# Side-chain changes in a nanobody against a TPM domain-containing protein

The target was a TPM domain-containing protein from Pseudomonadota.

Target sequence: MVNIKRWFRHAFMPPWRWRILFPQTVLGGIEKAVKHSEYQHGGELRFAVENALALGQVWQGISARQRAIEVFSNLRVWDTEQNSGVLIYVLLADREVHIVADRGIAKCVAQAEWDVVAEAMQKEYRRGDFLHGSLQGIERITVLLATYFPPGADNPNELSNKPVIVK

Starting nanobody, numbered sequentially along the chain: EVQLVESGGGLVQAGGSLRLSCAASGRTSGIKYIGWFRQAPGKERTFVARIRWSDGSTYYADSVKGRFTISRDNAKNTVYLQMNSLKPEDTAIYYCAALVDPSSEFEEVYWGQGTQVTVSS

Here is the predicted structure of the unmutated complex.
Amino acid sequence: MVNIKRWFRHAFMPPWRWRILFPQTVLGGIEKAVKHSEYQHGGELRFAVENALALGQVWQGISARQRAIEVFSNLRVWDTEQNSGVLIYVLLADREVHIVADRGIAKCVAQAEWDVVAEAMQKEYRRGDFLHGSLQGIERITVLLATYFPPGADNPNELSNKPVIVK
Amino acid sequence: EVQLVESGGGLVQAGGSLRLSCAASGRTSGIKYIGWFRQAPGKERTFVARIRWSDGSTYYADSVKGRFTISRDNAKNTVYLQMNSLKPEDTAIYYCAALVDPSSEFEEVYWGQGTQVTVSS
């Protein structure tokens, strides 16, 4: 069943809202933090921001969590040498953060641990602290990844660390 | 902004072939990859194939490997998906997507509107 309030949030989300909340200085900070994180674990971490869902997806009842899983799957195929990874996904219209991991990582770290980090990030975002919230989230995820997936001797630097804006 | 327009979808019998096209326009400098995804009724959108812009290297989902071929025409900023030996399971809306690197701080993903492919048995 369609949630009417949610439908209006997505329908009226200004298409440029992500630029205001995640300006280039914030995105640059996230990129650097993800890059730094990469040296501390053997996995891969990506950060994605989506303004709003397509209205057909809202009509279908696609949750922000379901969308995060879809975006994660879609992003992993661009780079064929991608290791097991984690995605931080932000859906601005729903004001939700979701952290999803592939199966290898999910065996070691329960979803509840990611959800605690996501909730903390959402709290910072509600205060308007997008850079701070993002950096703290990345740091906490890095600790979780490093605990179970230490870096290899030749951890590559060529993988993209840039946040992705889903259009 | 980048605009992606798919074409070439339609109805075909099992065992047949179709060729999809994806034309990229707008600010196409900085394209890193163009690829194809598909969404069957009631299912999630899944990866089909992609081509890297810098060197033309290709990558395919296991379910289409050997049957589908992705290629490009650099002069036209157009990517093609040749689909052979089609099966009813290939029935889906096919979406073109582009990963674009417009700056040092972030990447963007753009999607086309999709084109319907229906494979009848």

Every structure and outcome below reflects a computed view of the interface, and none was measured in a laboratory.

(1) Relative to the starting design, E105→S/F106→Y in CDR3 made the predicted interaction stronger. E105 had rested against target L27 and G28, whereas the smaller serine kept L27 and hydrogen-bonded to target Q24 through both backbone and side chain. Y106 preserved the phenylalanine's packing against target W18, Q24, L27, P163 and I165, and a backbone hydrogen bond to target K162 passed from binder S103 to S104. The bonds to Q24 may have helped, but the two changes were not tested separately. Both were carried forward in the new incumbent.

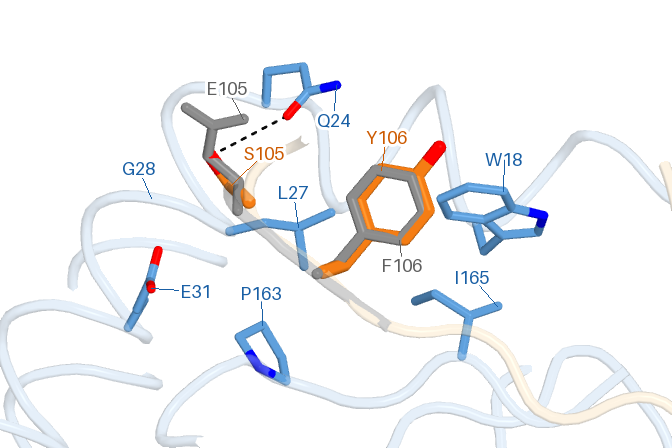
E105→S/F106→Y, with old side chains in gray, new ones in orange and target W18, Q24, L27, G28, P163 and I165 in blue. Dashes in these pictures mark polar contacts in a single prediction; the text counts only contacts that most of the models share.

(2) With P102→A/S104→P in CDR3, binding was predicted to be comparable to the incumbent's. Neither proline nor alanine at 102 made a lasting contact with the target. P104 only grazed target K162, whose hydrogen bond returned to the backbone of binder S103, and binder S105 lost its bonds to target Q24. This part of the loop apparently could rearrange its polar contacts at little cost. Neither change was kept.

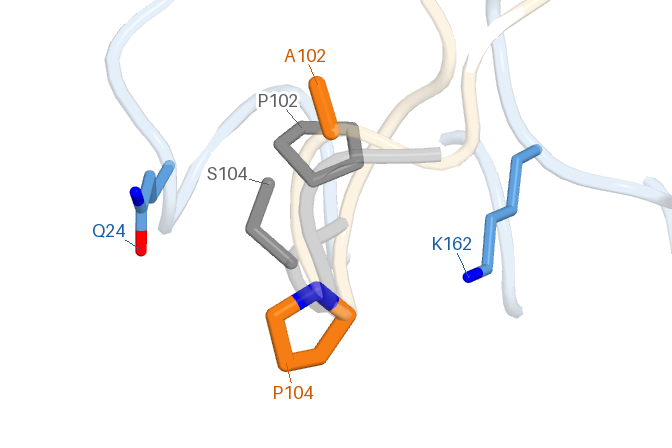
P102→A/S104→P, shown with target Q24 and K162.

(3) The V109→L variant, also in CDR3, showed improved predicted binding. Both residues paired their backbone with that of target I165 and K167, along the target's final strand. The valine side chain had lain against target V164, while leucine reached target W78 and V166. The longer hydrocarbon probably filled the nonpolar space between that strand and the helix bearing W78 more fully. This variant became the incumbent.

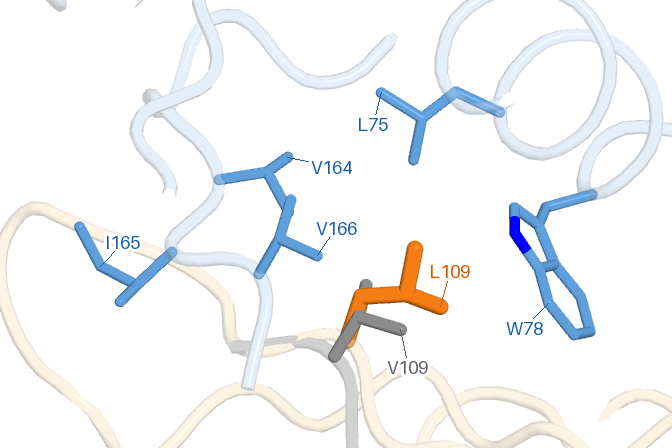
V109→L among target L75, W78, V164, I165 and V166.

(4) Predicted binding by the Y33→R variant, in CDR1, trailed that of the incumbent. Like tyrosine, arginine lay against target W78 and hydrogen-bonded to its backbone. However, the hydrogen bond to target D79 disappeared, as did the one from binder R50 to the W78 backbone. Although D79 is acidic, no salt bridge formed, and another positive charge near R50 may have disturbed that residue. Y33 was retained.

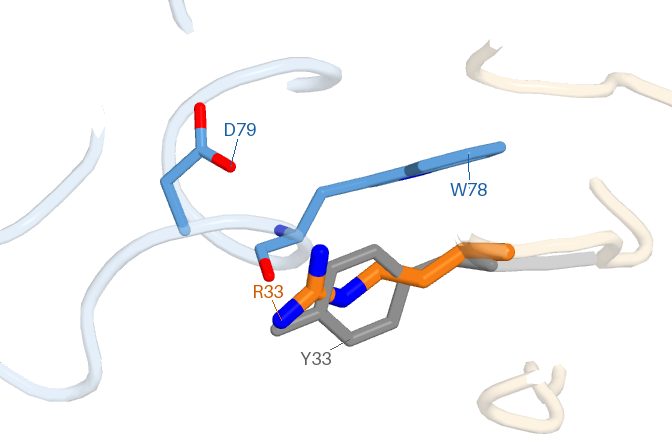
Y33→R beside target W78 and D79.

(5) Relative to the incumbent, Y59→M in CDR2 made the modelled interaction neither stronger nor weaker. Tyrosine had only brushed target V77 and T80, and the flexible methionine settled against T80. The closer contact brought no evident benefit, suggesting that this position contributed little. The incumbent was unchanged.

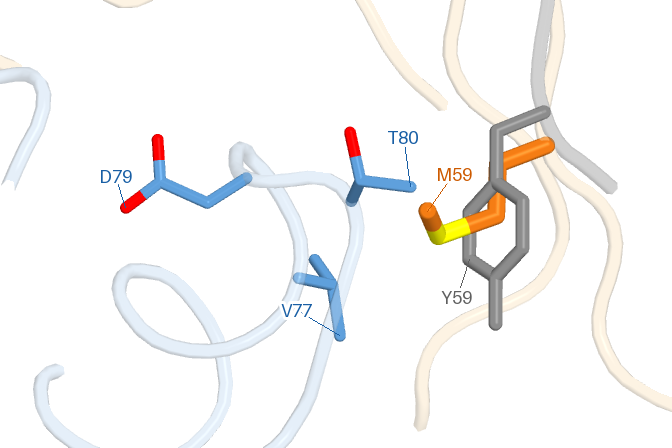
Y59→M near target V77, D79 and T80.

(6) With L109→E, binding was expected to be far poorer. Leucine had contacted target W78 and V166 while its backbone paired with target I165 and K167. The variant could not be placed reliably on the target, so its contacts were unknown. A plausible cause was the cost of stripping water from a carboxylate to fit it among nonpolar side chains. L109 stayed.

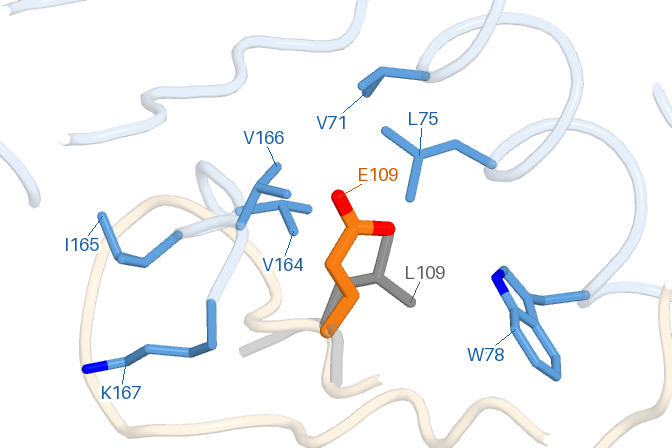
L109→E laid onto the earlier design's pose, with target V71, L75, W78 and V164 to K167.

(7) The A97→T variant, at the start of CDR3, showed better predicted binding. Threonine kept alanine's contact with target W78 and added a hydrogen bond to target N74. Binder L109 also gained contact with N74, while framework F37 lost contact with W78. Framework R45 came against target E70, though also close to the like-charged target R67. A compact hydroxyl-bearing residue probably suited a site bordered by both an amide and an aromatic ring. The change was carried forward.

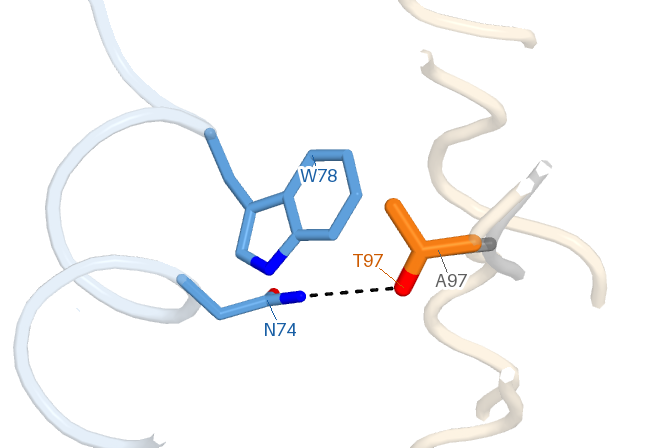
A97→T beside target N74 and W78.

(8) Computed binding by the Y110→K variant, in CDR3, fell behind that of the incumbent. The tyrosine had lain against target K167, which the new lysine scarcely reached. Binder T97 also lost its hydrogen bond to target N74, although binder Y33 gained packing against target D79. An aromatic ring can cover the hydrocarbon stem of a lysine, so the loss of that surface, perhaps with charge repulsion, was a likely cause. The change was dropped.

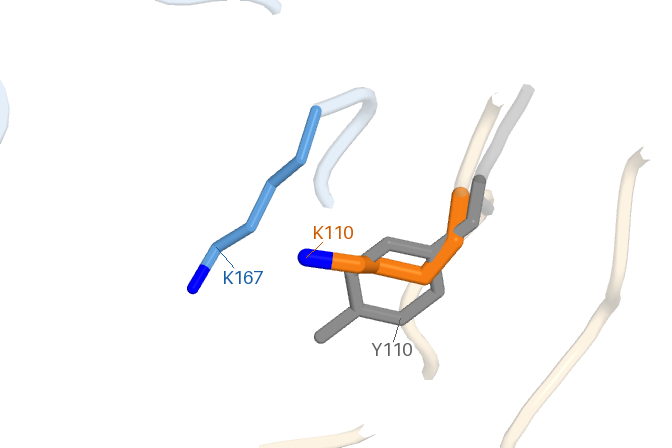
Y110→K next to target K167.

(9) Relative to the incumbent, R50→F in CDR2 made the predicted interaction much weaker. Arginine had rested against target W78 and hydrogen-bonded to the backbone of target V77 and W78. No dependable arrangement of the complex emerged for the variant. Phenylalanine offers packing surface but cannot donate hydrogen bonds, which the backbone carbonyls at the end of this target helix probably required. R50 was retained.

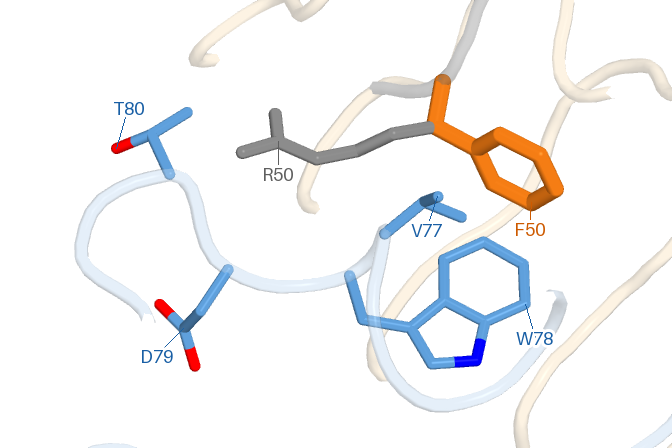
R50→F laid onto the earlier design's pose, with target V77, W78, D79 and T80.

(10) With Y59→F/E107→G, binding was predicted to be far poorer. Y59 had touched target T80. E107, in CDR3, had formed a salt bridge with target R46, hydrogen-bonded to S160, lain against K162 and paired its backbone with P163 and I165. The variant's placement was too uncertain to assign contacts. Because position 59 had tolerated methionine, the likelier cause was glycine, which removes the acidic side chain and loosens the backbone, but it was not tested alone. Neither change was kept.

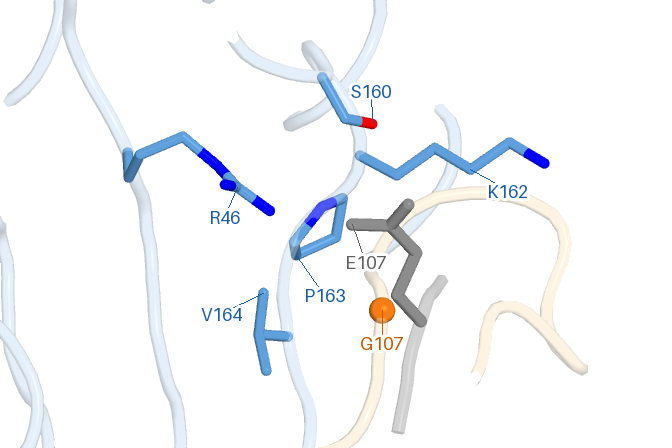
E107→G laid onto the earlier design's pose, with target R46, S160, K162, P163 and V164.

(11) The Y110→N variant showed reduced predicted binding. Asparagine still contacted target K167, and the only contact lost was the hydrogen bond from binder R50 to the backbone of target V77. The local contacts therefore did not explain the result. Since neutral asparagine and positive lysine both fared worse, the broad ring seemed a better explanation than charge alone. Y110 stayed.

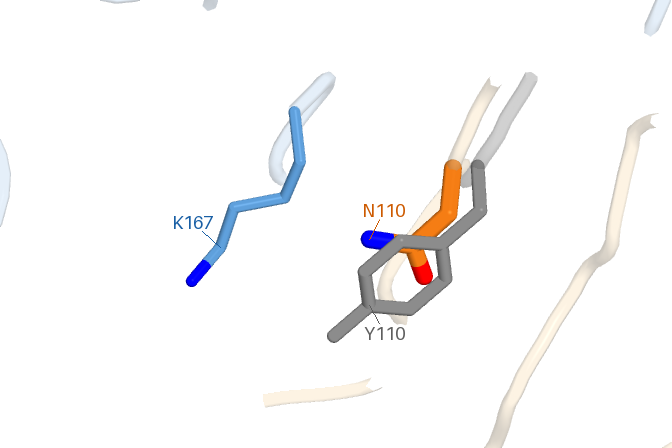
Y110→N next to target K167.

(12) Modelled binding by the T97→L/E107→D variant trailed far behind that of the incumbent. L97 touched target N74 and W78 but lacked threonine's hydrogen bond. D107 kept the backbone pairing and the contact with target K162, yet lost the salt bridge to target R46 and the hydrogen bond to target S160, presumably because aspartate is one methylene shorter. Binder Y33 also lost its bond to target D79, and binder L109 its contact with N74. Either change could have driven the decline, and both were discarded.

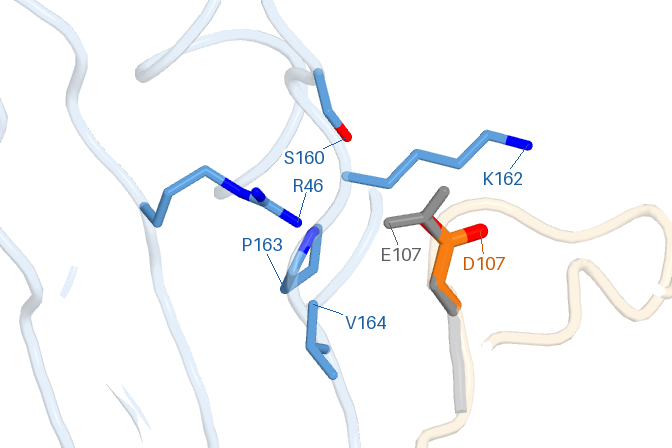
E107→D among target R46, S160, K162, P163 and V164.

(13) Relative to the incumbent, L109→R made the computed interaction much weaker. Arginine preserved the backbone pairing and the contact with target W78, but no longer lay against target N74 or V166. Binder Y33 lost its bond to target D79, and binder R45 was no longer close to target R67 or packed against E70. With both charges now disfavored at 109, the site appeared to need a nonpolar side chain. The incumbent stood.

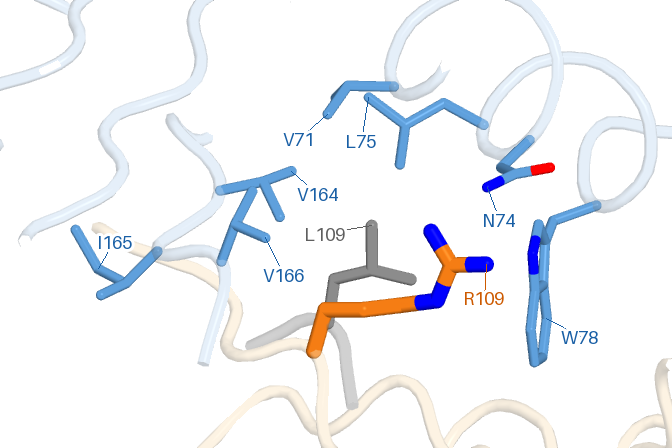
L109→R among target V71, N74, L75, W78 and V164 to V166.

(14) With Y59→H, binding was expected to be comparable. Histidine rested against target T80, as tyrosine had. The smaller, more polar ring apparently served equally well, consistent with the tolerance seen for methionine. The change was not adopted.

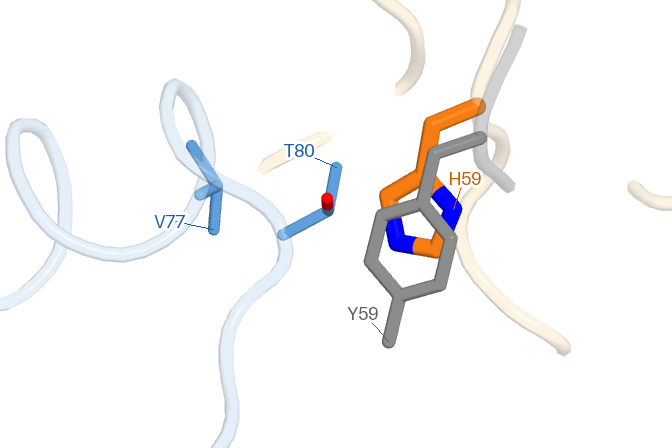
Y59→H near target V77 and T80.

(15) The S105→Y variant showed essentially unchanged predicted binding. Both residues hydrogen-bonded to target Q24, but tyrosine leaned on Q24 itself where serine had touched target L27. This spot on the target helix seemed to accept a small or a large hydroxyl-bearing side chain, with no reward for the extra bulk. S105 was retained.

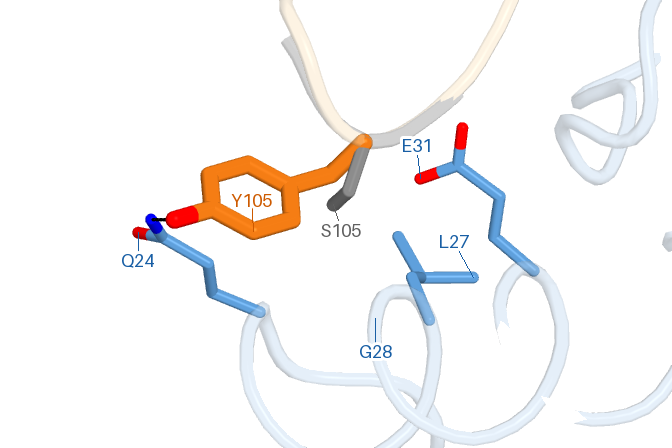
S105→Y beside target Q24, L27, G28 and E31.

(16) Predicted binding by the T97→F/L109→N variant fell far short of the incumbent's. Both new residues touched target W78, but F97 lacked the hydrogen bond to target N74. N109 lost the packing against target N74 and V166, and the backbone pairing gave way to a hydrogen bond to the backbone of target K167. The nanobody shifted on the target, separating binder F37 from target V77 and binder R45 from target R67 and E70. Excess bulk at 97, polarity at 109 or both may have been responsible. Neither change was kept.

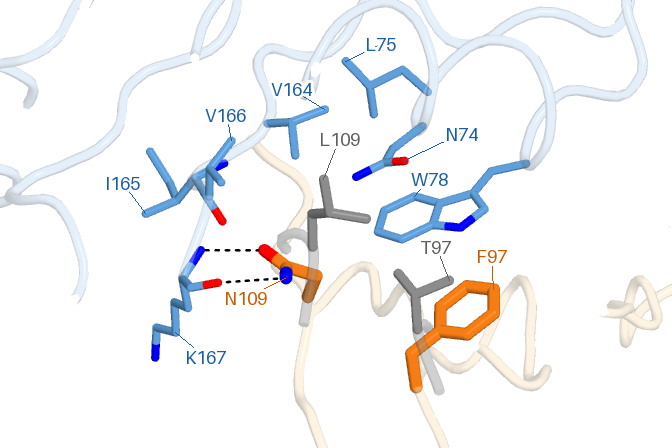
T97→F/L109→N with target N74, L75, W78 and V164 to K167.

The best design overall was variant 7, which carried A97→T/E105→S/F106→Y/V109→L. It was predicted to bind far better than the starting nanobody, and its interface was modelled with confidence.

Final sequence: EVQLVESGGGLVQAGGSLRLSCAASGRTSGIKYIGWFRQAPGKERTFVARIRWSDGSTYYADSVKGRFTISRDNAKNTVYLQMNSLKPEDTAIYYCTALVDPSSSYEELYWGQGTQVTVSS

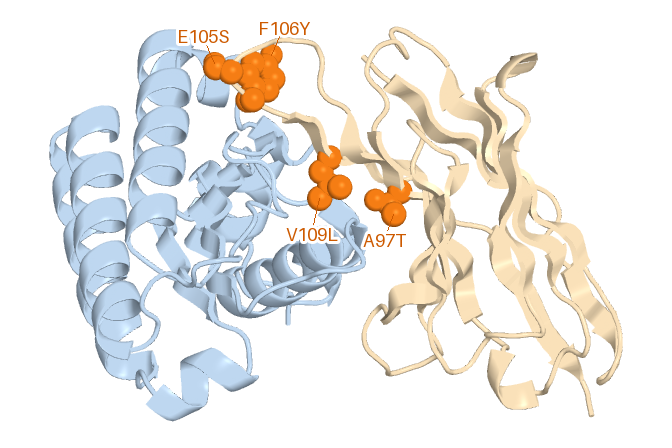
The whole final complex, with the target in pale blue, the binder in pale orange and the side chains that differ from the start as orange spheres.

The predictions favored a binder that engaged both the helix end around target W78 and the stretch from target S160 to K167. At the helix end, they favored tyrosine at binder position 33 and arginine at 50, each combining packing with hydrogen bonding to the target backbone, and a compact threonine at 97 bonded to target N74. Along the other stretch, they favored backbone pairing through binder positions 107 and 109, with a glutamate at 107 long enough to reach target R46, a leucine at 109 bridging target W78 and V166, and a tyrosine at 110 against target K167. Binder S105 and Y106 were favored as a pair near target Q24 and L27.

The predictions disfavored charge at binder position 109, phenylalanine at 50, arginine at 33, and lysine or asparagine at 110. Larger nonpolar residues at 97, shorter residues at 107 and asparagine at 109 also fared poorly, although each was tested only alongside another change. Binder positions 59, 102, 104 and 105 appeared to offer the most room for variation.